# Nanobody variants against an Aspergillus chitin-binding type-2 domain-containing protein

Target, the Aspergillus chitin-binding type-2 domain-containing protein (possibly one domain of it): MPGSAQPIMGLTASPGHADATTNFQSQNDRSGGCTQPPPNNCDFYKQCLESRYHCGPSGYPIGFGQTFCEKSLVWRSKMSTSGQEWITKTMLCLQEELVPFANGSESQTCSELKQYALGTHAECYVRSGVCTLPIEDWGKILEIVGPALISAPENFKSAFETAGDCLKLYFWLLGKVFHGSTSSLD

Starting nanobody, numbered sequentially along the chain: QLQLVESGGGLVQPGGSLRLSCEASGFLVKLIYVGWYRQAPGKQRELVAYITRDGNTNYADSVKGRFTISRDNAKNTVYLQMNSLRPEDTAIYYCAKIFIWRGEIIAFYWGKGTPVTVSS

Folding the sequences together gives this model.
């Protein structure tokens, strides 16, 4: 029998036409990444938000979301095991909060998106467990969240006071950000 | 500056009505979840009602049918209409931005509270 006797059909790579790509389901099929962002990944901000909103380099998707995400990836491997888990949860939290904006179920201006999204940062940090991280992670936390803390210290205060005993971390971060040392060479 | 300010509390007789207001500044109420909590003397704060950015509402069993949460986006304000008030509704009422993620609820940006006393 021709078909059954030919292992070629079973063993050779069939030339795959990318028929599925012609569906362009790029809006719906952004590979689920725009509806279920994968962990430890930053593609969401460019592919799911900036592509829809075109807010530019000073807007939230590129200027804040992408930037935070890339810093998180830079520092992740240098954190404790619980610090790495915190980074993964925080990145997911920030992206998942914006899925309704990415898939069109929310329709907002760039200014409204920025206002909402920046408001989620300290909340996601706290929700993901920043308050329980060991002191060895605090320097990396500073590098990751420092710009957001400089921009809006009251958001951090409000979020950190509300959820758990975060005040030691909060005041340590403030001390470094606003009274920081120049000891980079020392 | 992110801020929530409650108003509208007072003294009311049983069976009466009161409308609490939660005015937001620094963010748009249409984009967030807002919750009303209350704290009776000697008790922990409890969630009474919340409204989602889609306008969906949720109520504690103790207030269903009597309390209504609503939102006025033009005034950037969330309301709690309290009808058929009972002495056990006596508490300080707080509004907060709530954050719901993976089934867990936590509150942020608490207001200062507005006291409600229901008594003859």
């Amino acid at each position: 029998m021709p078909g059954s006797a030919q292992p070629i059909m079973g063993l050779t790579a069939s030339p795959g036409h990318a028929d599925a790509t012609t569906n362009f389901q790029s809006q719906n099929d952004r590979s689920g990444g725009c509806t279920q962002p994968p962990p430890n990944n930053c593609d969401f901000y460019k592919q799911c938000l900036e592509s829809r909103y075109h807010c530019g380099p000073s807007g939230y998707p590129i200027g804040f979301g992408q930037t935070f995400c890339e810093k998180s990836l830079v520092w992740r491997s240098k954190m404790s095991t619980s610090g790495q888990e915190w980074i993964t949860k925080t990145m997911l939290c920030l992206q998942e909060e914006l899925v309704p904006f990415a898939n069109g179920s929310e329709s907002q201006t760039c200014s409204e998106l920025k206002q909402y999204a920046l408001g989620t940062h300290a909340e996601c940090y706290v929700r993901s467990g920043v308050c329980t991280l060991p002191i060895e992670d605090w320097g990396k936390i500073l590098e990751i969240v420092g710009p957001a803390l400089i921009s809006a210290p009251e958001n951090f205060k409000s979020a950190f006071e509300t959820a758990g005993d975060c005040l030691k971390l909060y005041f340590w971060l403030l001390g470094k950000v606003f009274h920081g040392s120049t000891s980079s060479l020392d | 500056q992110l801020q929530l300010v409650e108003s509208g509390g007072g003294l009311v007789q049983p069976g009466g009505s009161l409308r609490l207001s939660c005015e937001a500044s620094g963010f748009l109420v249409k984009l967030i979840y807002v919750g009303w909590y209350r704290q009776a003397p000697g008790k922990q704060r409890e969630l009474v009602a919340y409204i989602t950015r889609d306008g969906n509402t949720n109520y504690a069993d103790s207030v269903k049918g009597r309390f209504t949460i609503s939102r006025d986006n033009a005034k950037n304000t969330v309301y709690l209409q309290m009808n058929s008030l009972r002495p056990e509704d006596t508490a300080i009422y707080y509004c907060a931005k709530i954050f719901i993620w993976r089934g867990e609820i936590i509150a942020f940006y608490w207001g200062k509270g507005t006291p409600v006393t229901v008594s003859s």

All structures and outcomes here are computed predictions, and none has been checked by experiment.

## The CDR1 and CDR3 packing surfaces

The variant with L31->F and W101->F ranked worse than the starting design, which remained the baseline. The binder's L31, in CDR1, had rested against target F101, Q108 and Y116. Its W101, in CDR3, had covered target K89, C93 and R127 and hydrogen-bonded to E96. Phenylalanine lacks the ring NH for such a bond, a possible cost, but the variant could not be placed reliably on the target.

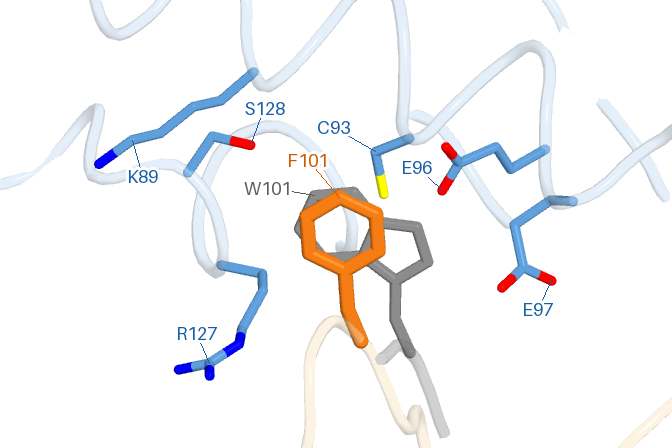
W101->F near target C93, E96 and R127, with the old side chain in gray, the new one in orange and target residues in blue. Dashes in these pictures mark polar contacts in a single prediction; the description keeps to bonds found in a majority of the models.

Pairing I105->Y with F108->I gave a large predicted loss. Binder I105 had only grazed target R127, whereas F108 had lain against target E123, A159 and T162. No dependable binding mode emerged to show which replacement was responsible.

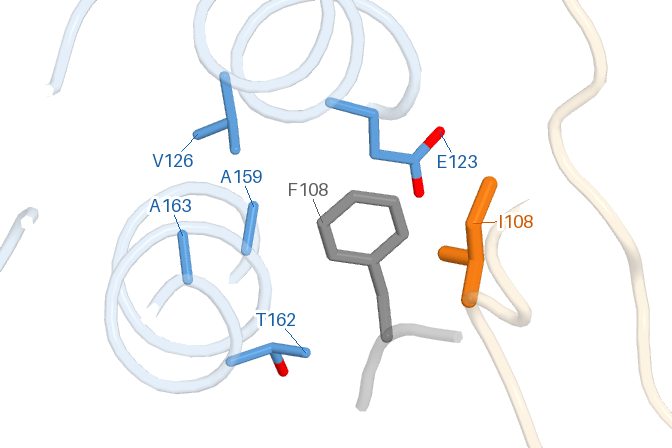
F108->I beside target E123, V126, A159 and T162.

Combining I100->E with F108->I was computed to be favorable, and this variant became the baseline. Binder I108 kept contact with target E123, gave up A159 and T162, and made a backbone hydrogen bond to S158. Binder F99 gained target T120, while K97 lost its salt bridge to target E123. The new E100 put a negative charge near target E97, so the contacts do not readily explain the gain. Since both variants shared F108->I, the preceding loss probably involved I105->Y.

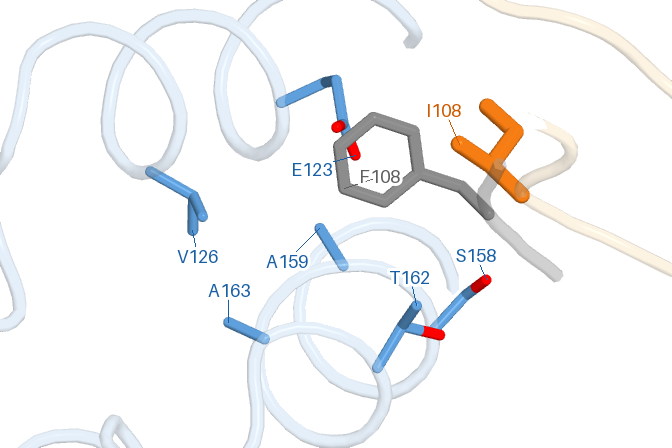
F108->I with target E123, S158, A159 and T162.

In CDR1, F27->N with L28->M ranked far worse. Binder F27 had leaned on target Q115, and L28 on target E112. Trading an aromatic ring for a small amide may have undermined the loop's fit against this helix, though the variant's placement was uncertain.

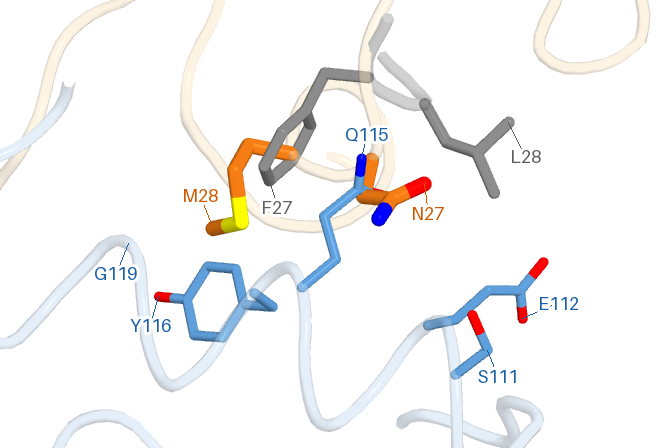
F27->N and L28->M, overlaid on the baseline pose, near target E112, Q115 and Y116.

I32->F and I106->A together brought a predicted gain and were carried forward. In the baseline, binder I32 had no consistent partner, but the larger F32 reached target Y116, plausibly a good match of two aromatic side chains. Nearby, binder L28 and L31 picked up contacts with target Q115. In CDR3, A106 all but let go of target R127, and binder E104 lost its salt bridge to that arginine. The contacts suggest a benefit in CDR1, although neither replacement was tried alone.

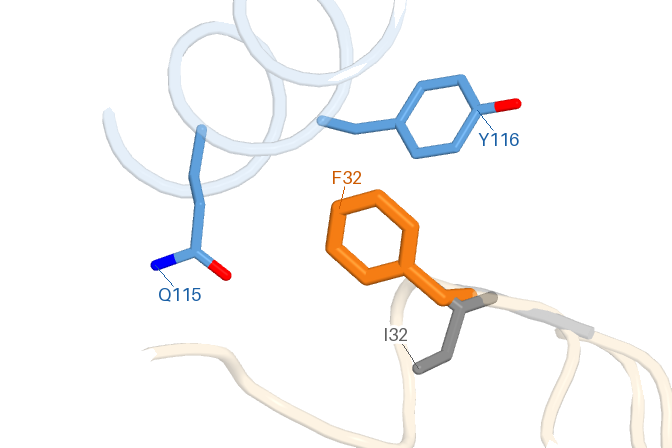
I32->F next to target Q115 and Y116.

## CDR3 against the target's E97 and E123 helices

F99->N with E100->K was computed to be strongly unfavorable. Binder F99 had spanned two target helices, touching C93 and E97 on one and T120, E123 and R127 on the other. Asparagine is probably too small and polar to fill that space. Any relief from putting lysine near target E97 did not rescue the variant, which had no reliable docked structure.

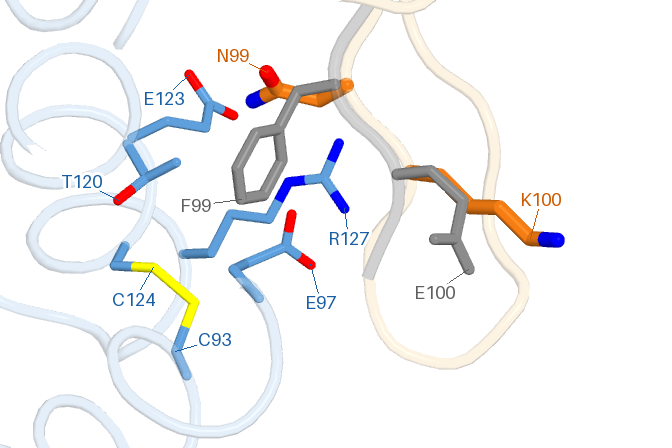
F99->N and E100->K, superimposed on the baseline pose, among target C93, E97, E123 and R127.

K30->R with I108->K led to a large predicted loss. Binder K30 had formed a salt bridge with target E112, and I108 had sat against target E123. Arginine preserves the charge at position 30, so lysine in a packing position is the likelier culprit, despite its acidic neighbor. The modelled complex was too uncertain to confirm this.

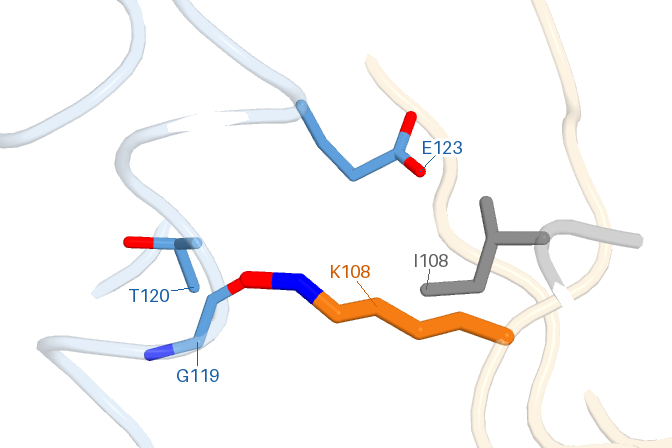
I108->K near target G119, T120 and E123.

The variant carrying F32->I and W101->Q ranked far worse. It removed the binder ring that met target Y116, along with the indole that lay across target C93, E97 and R127 and bonded to E96. Glutamine can donate a hydrogen bond but offers much less surface, so lost packing is a reasonable explanation. The new contacts could not be established.

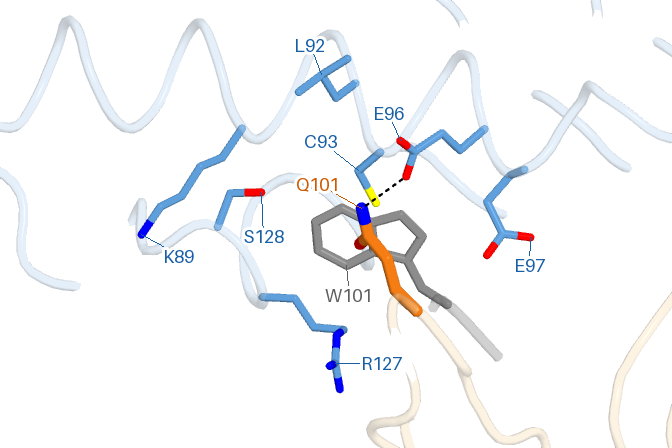
W101->Q among target C93, E96, E97 and R127.

L28->T with I108->F ranked better and became the new baseline. Binder T28 kept the backbone hydrogen bond to target Q115 and added a side-chain bond that leucine cannot make. The restored F108 extended beyond target E123 to V126, R127, A159 and T162, with a backbone hydrogen bond to T162. The salt bridge between binder K97 and target E123 also returned. Either replacement could have contributed: a hydroxyl suits the target's glutamine, and a broad ring suits the partly nonpolar patch around its V126 and A159.

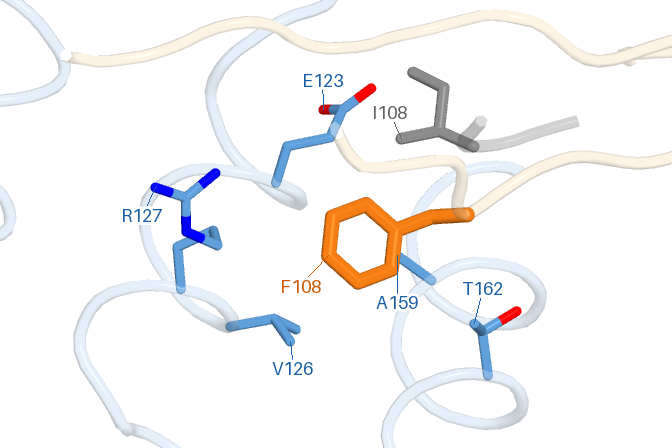
I108->F with target E123, V126, R127, A159 and T162.

## CDR1 along target E112, Q115 and Y116

For L31->F with E100->T, the outcome was a large predicted loss. Binder F31 touched target E112 and Q115 as leucine had, but its neighbors gave way. T28 lost its backbone bond to target Q115, F32 lost contact with the same residue, and K30 lost its salt bridge to target E112. The bulkier ring may have displaced the loop. Binder T100 removed the like-charge pairing with target E97 but made little contact of its own.

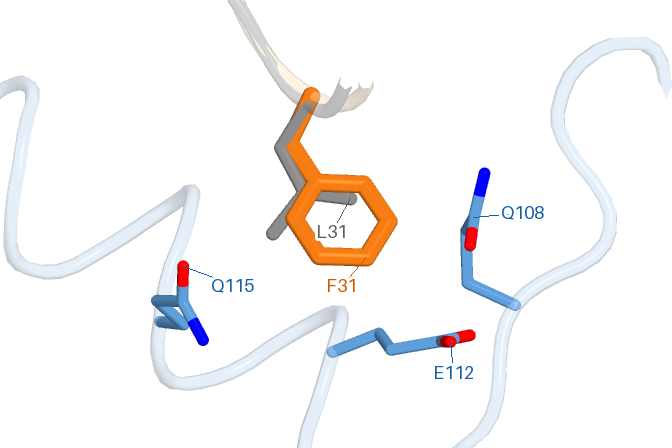
L31->F beside target Q108, E112 and Q115.

F32->I together with Y109->Q was computed to be highly unfavorable. Where binder F32 had met target Q115, Y116 and G119, isoleucine reached only Y116. In CDR3, Y109 had rested on target E123, N155 and S158 and hydrogen-bonded to the backbone of N155, whereas glutamine merely brushed these residues. Binder W101 also came away from target R127. Both rings appear to have supplied useful surface, though their shares cannot be separated.

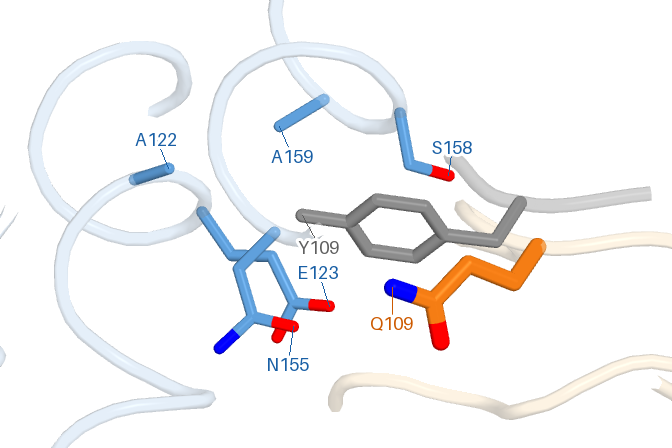
Y109->Q near target E123, N155 and S158.

With F27->R and F32->Y, the design ranked far worse. Binder F27 had been only marginally in contact with target Q115, and R27 found a hydrogen bond to target N155. Y32, however, kept only target Y116. Binder T28 lost its bonds to target Q115, and K30 its salt bridge to target E112. The new bond apparently could not offset a looser hold on this helix.

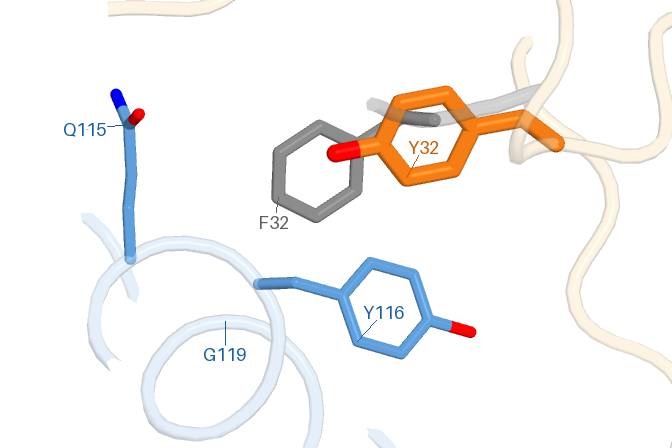
F32->Y with target Q115, Y116 and G119.

## CDR3 around target E96 and R127

F32->Y paired with E104->P produced a predicted loss. Binder Y32 stayed against target Y116 and hydrogen-bonded to the backbone of Q115, but no longer packed against Q115 or G119. P104 exchanged a salt bridge to target R127 for a backbone hydrogen bond, and binder F108 lost contact with that arginine. Both tyrosine variants had narrower packing at position 32, suggesting that the added hydroxyl fitted poorly.

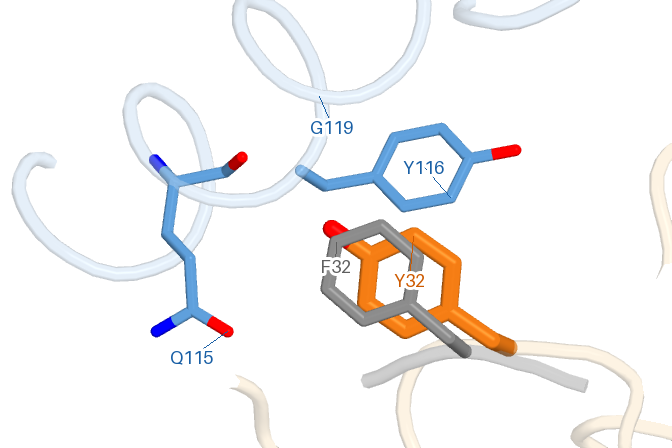
F32->Y alongside target Q115, Y116 and G119.

R102->N with E104->D was computed to be unfavorable. Binder R102 had formed a salt bridge with target E96, which the shorter, neutral asparagine scarcely reached. D104 preserved the salt bridge to target R127, although binder W101 lost its backbone bond to that residue. The missing charge pair is the simplest explanation, but the shorter acid may also have shifted the loop.

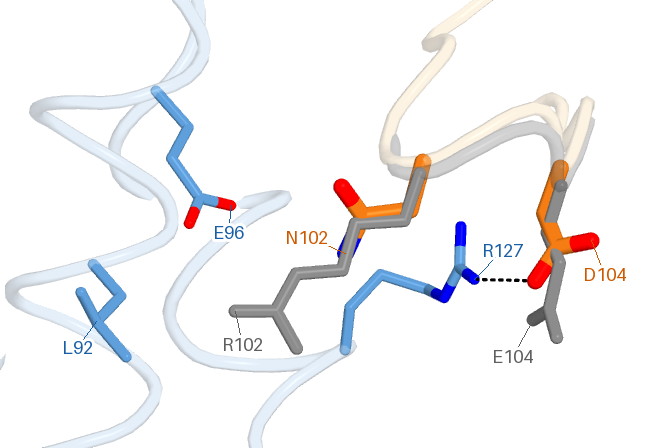
R102->N and E104->D near target L92, E96 and R127.

The variant combining L31->Y and F99->K ranked far worse than the baseline. Binder L31 had lain against target E112 and Q115, while F99 had nestled among target C93, E97, T120, E123, C124 and R127. No trustworthy arrangement of the complex emerged, so the cause is uncertain. Lysine, like asparagine, probably could not reproduce the ring's packing at position 99, even with acidic residues nearby, and tyrosine, like phenylalanine, may have been too bulky for position 31.

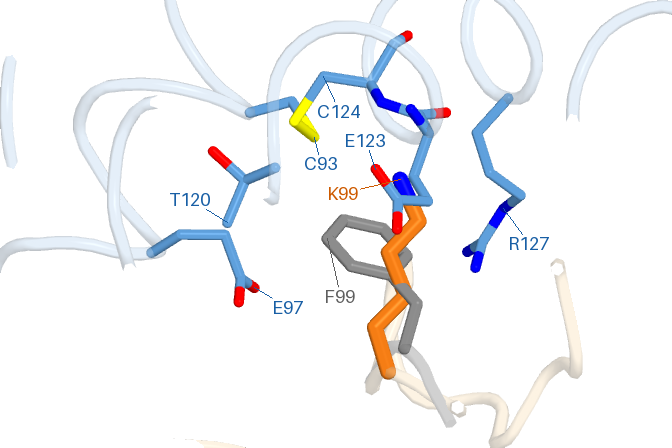
F99->K, overlaid on the baseline pose, among target C93, E97, T120, E123, C124 and R127.

## The interface as a whole

The best design carried L28->T, I32->F, I100->E and I106->A, with phenylalanine back at position 108. It ranked far better than the start, and its interface was predicted with confidence.

Final sequence: QLQLVESGGGLVQPGGSLRLSCEASGFTVKLFYVGWYRQAPGKQRELVAYITRDGNTNYADSVKGRFTISRDNAKNTVYLQMNSLRPEDTAIYYCAKIFEWRGEIAAFYWGKGTPVTVSS

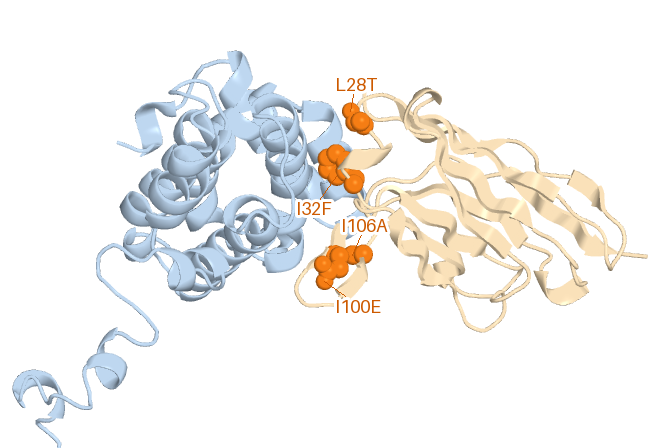
The final complex, with the target in pale blue, the binder in pale orange and side chains that differ from the start as orange spheres.

The predictions favored a binder with an aromatic CDR3. F99 lay between the helices bearing target C93 and E123, W101 combined packing with a hydrogen bond to target E96, F108 covered target V126, A159 and T162, and Y109 met target N155 and S158. Complementary charges surrounded these rings: binder K30, R53, K97 and R102 paired with target E112, E106, E123 and E96 respectively, and binder E104 with target R127. In CDR1, the favored combination was a small hydrogen-bonding residue at 28, leucine at 31 and phenylalanine at 32, gathered around target Q115 and Y116.

The predictions disfavored variants with polar or charged replacements for the CDR3 rings, an aromatic residue at 31, tyrosine or a return to isoleucine at 32, a polar or charged residue at 27, or loss of the charge at 102 or 104. Because every variant carried paired replacements, these preferences are inferences, and E100 and A106 may simply have been tolerated alongside a useful partner.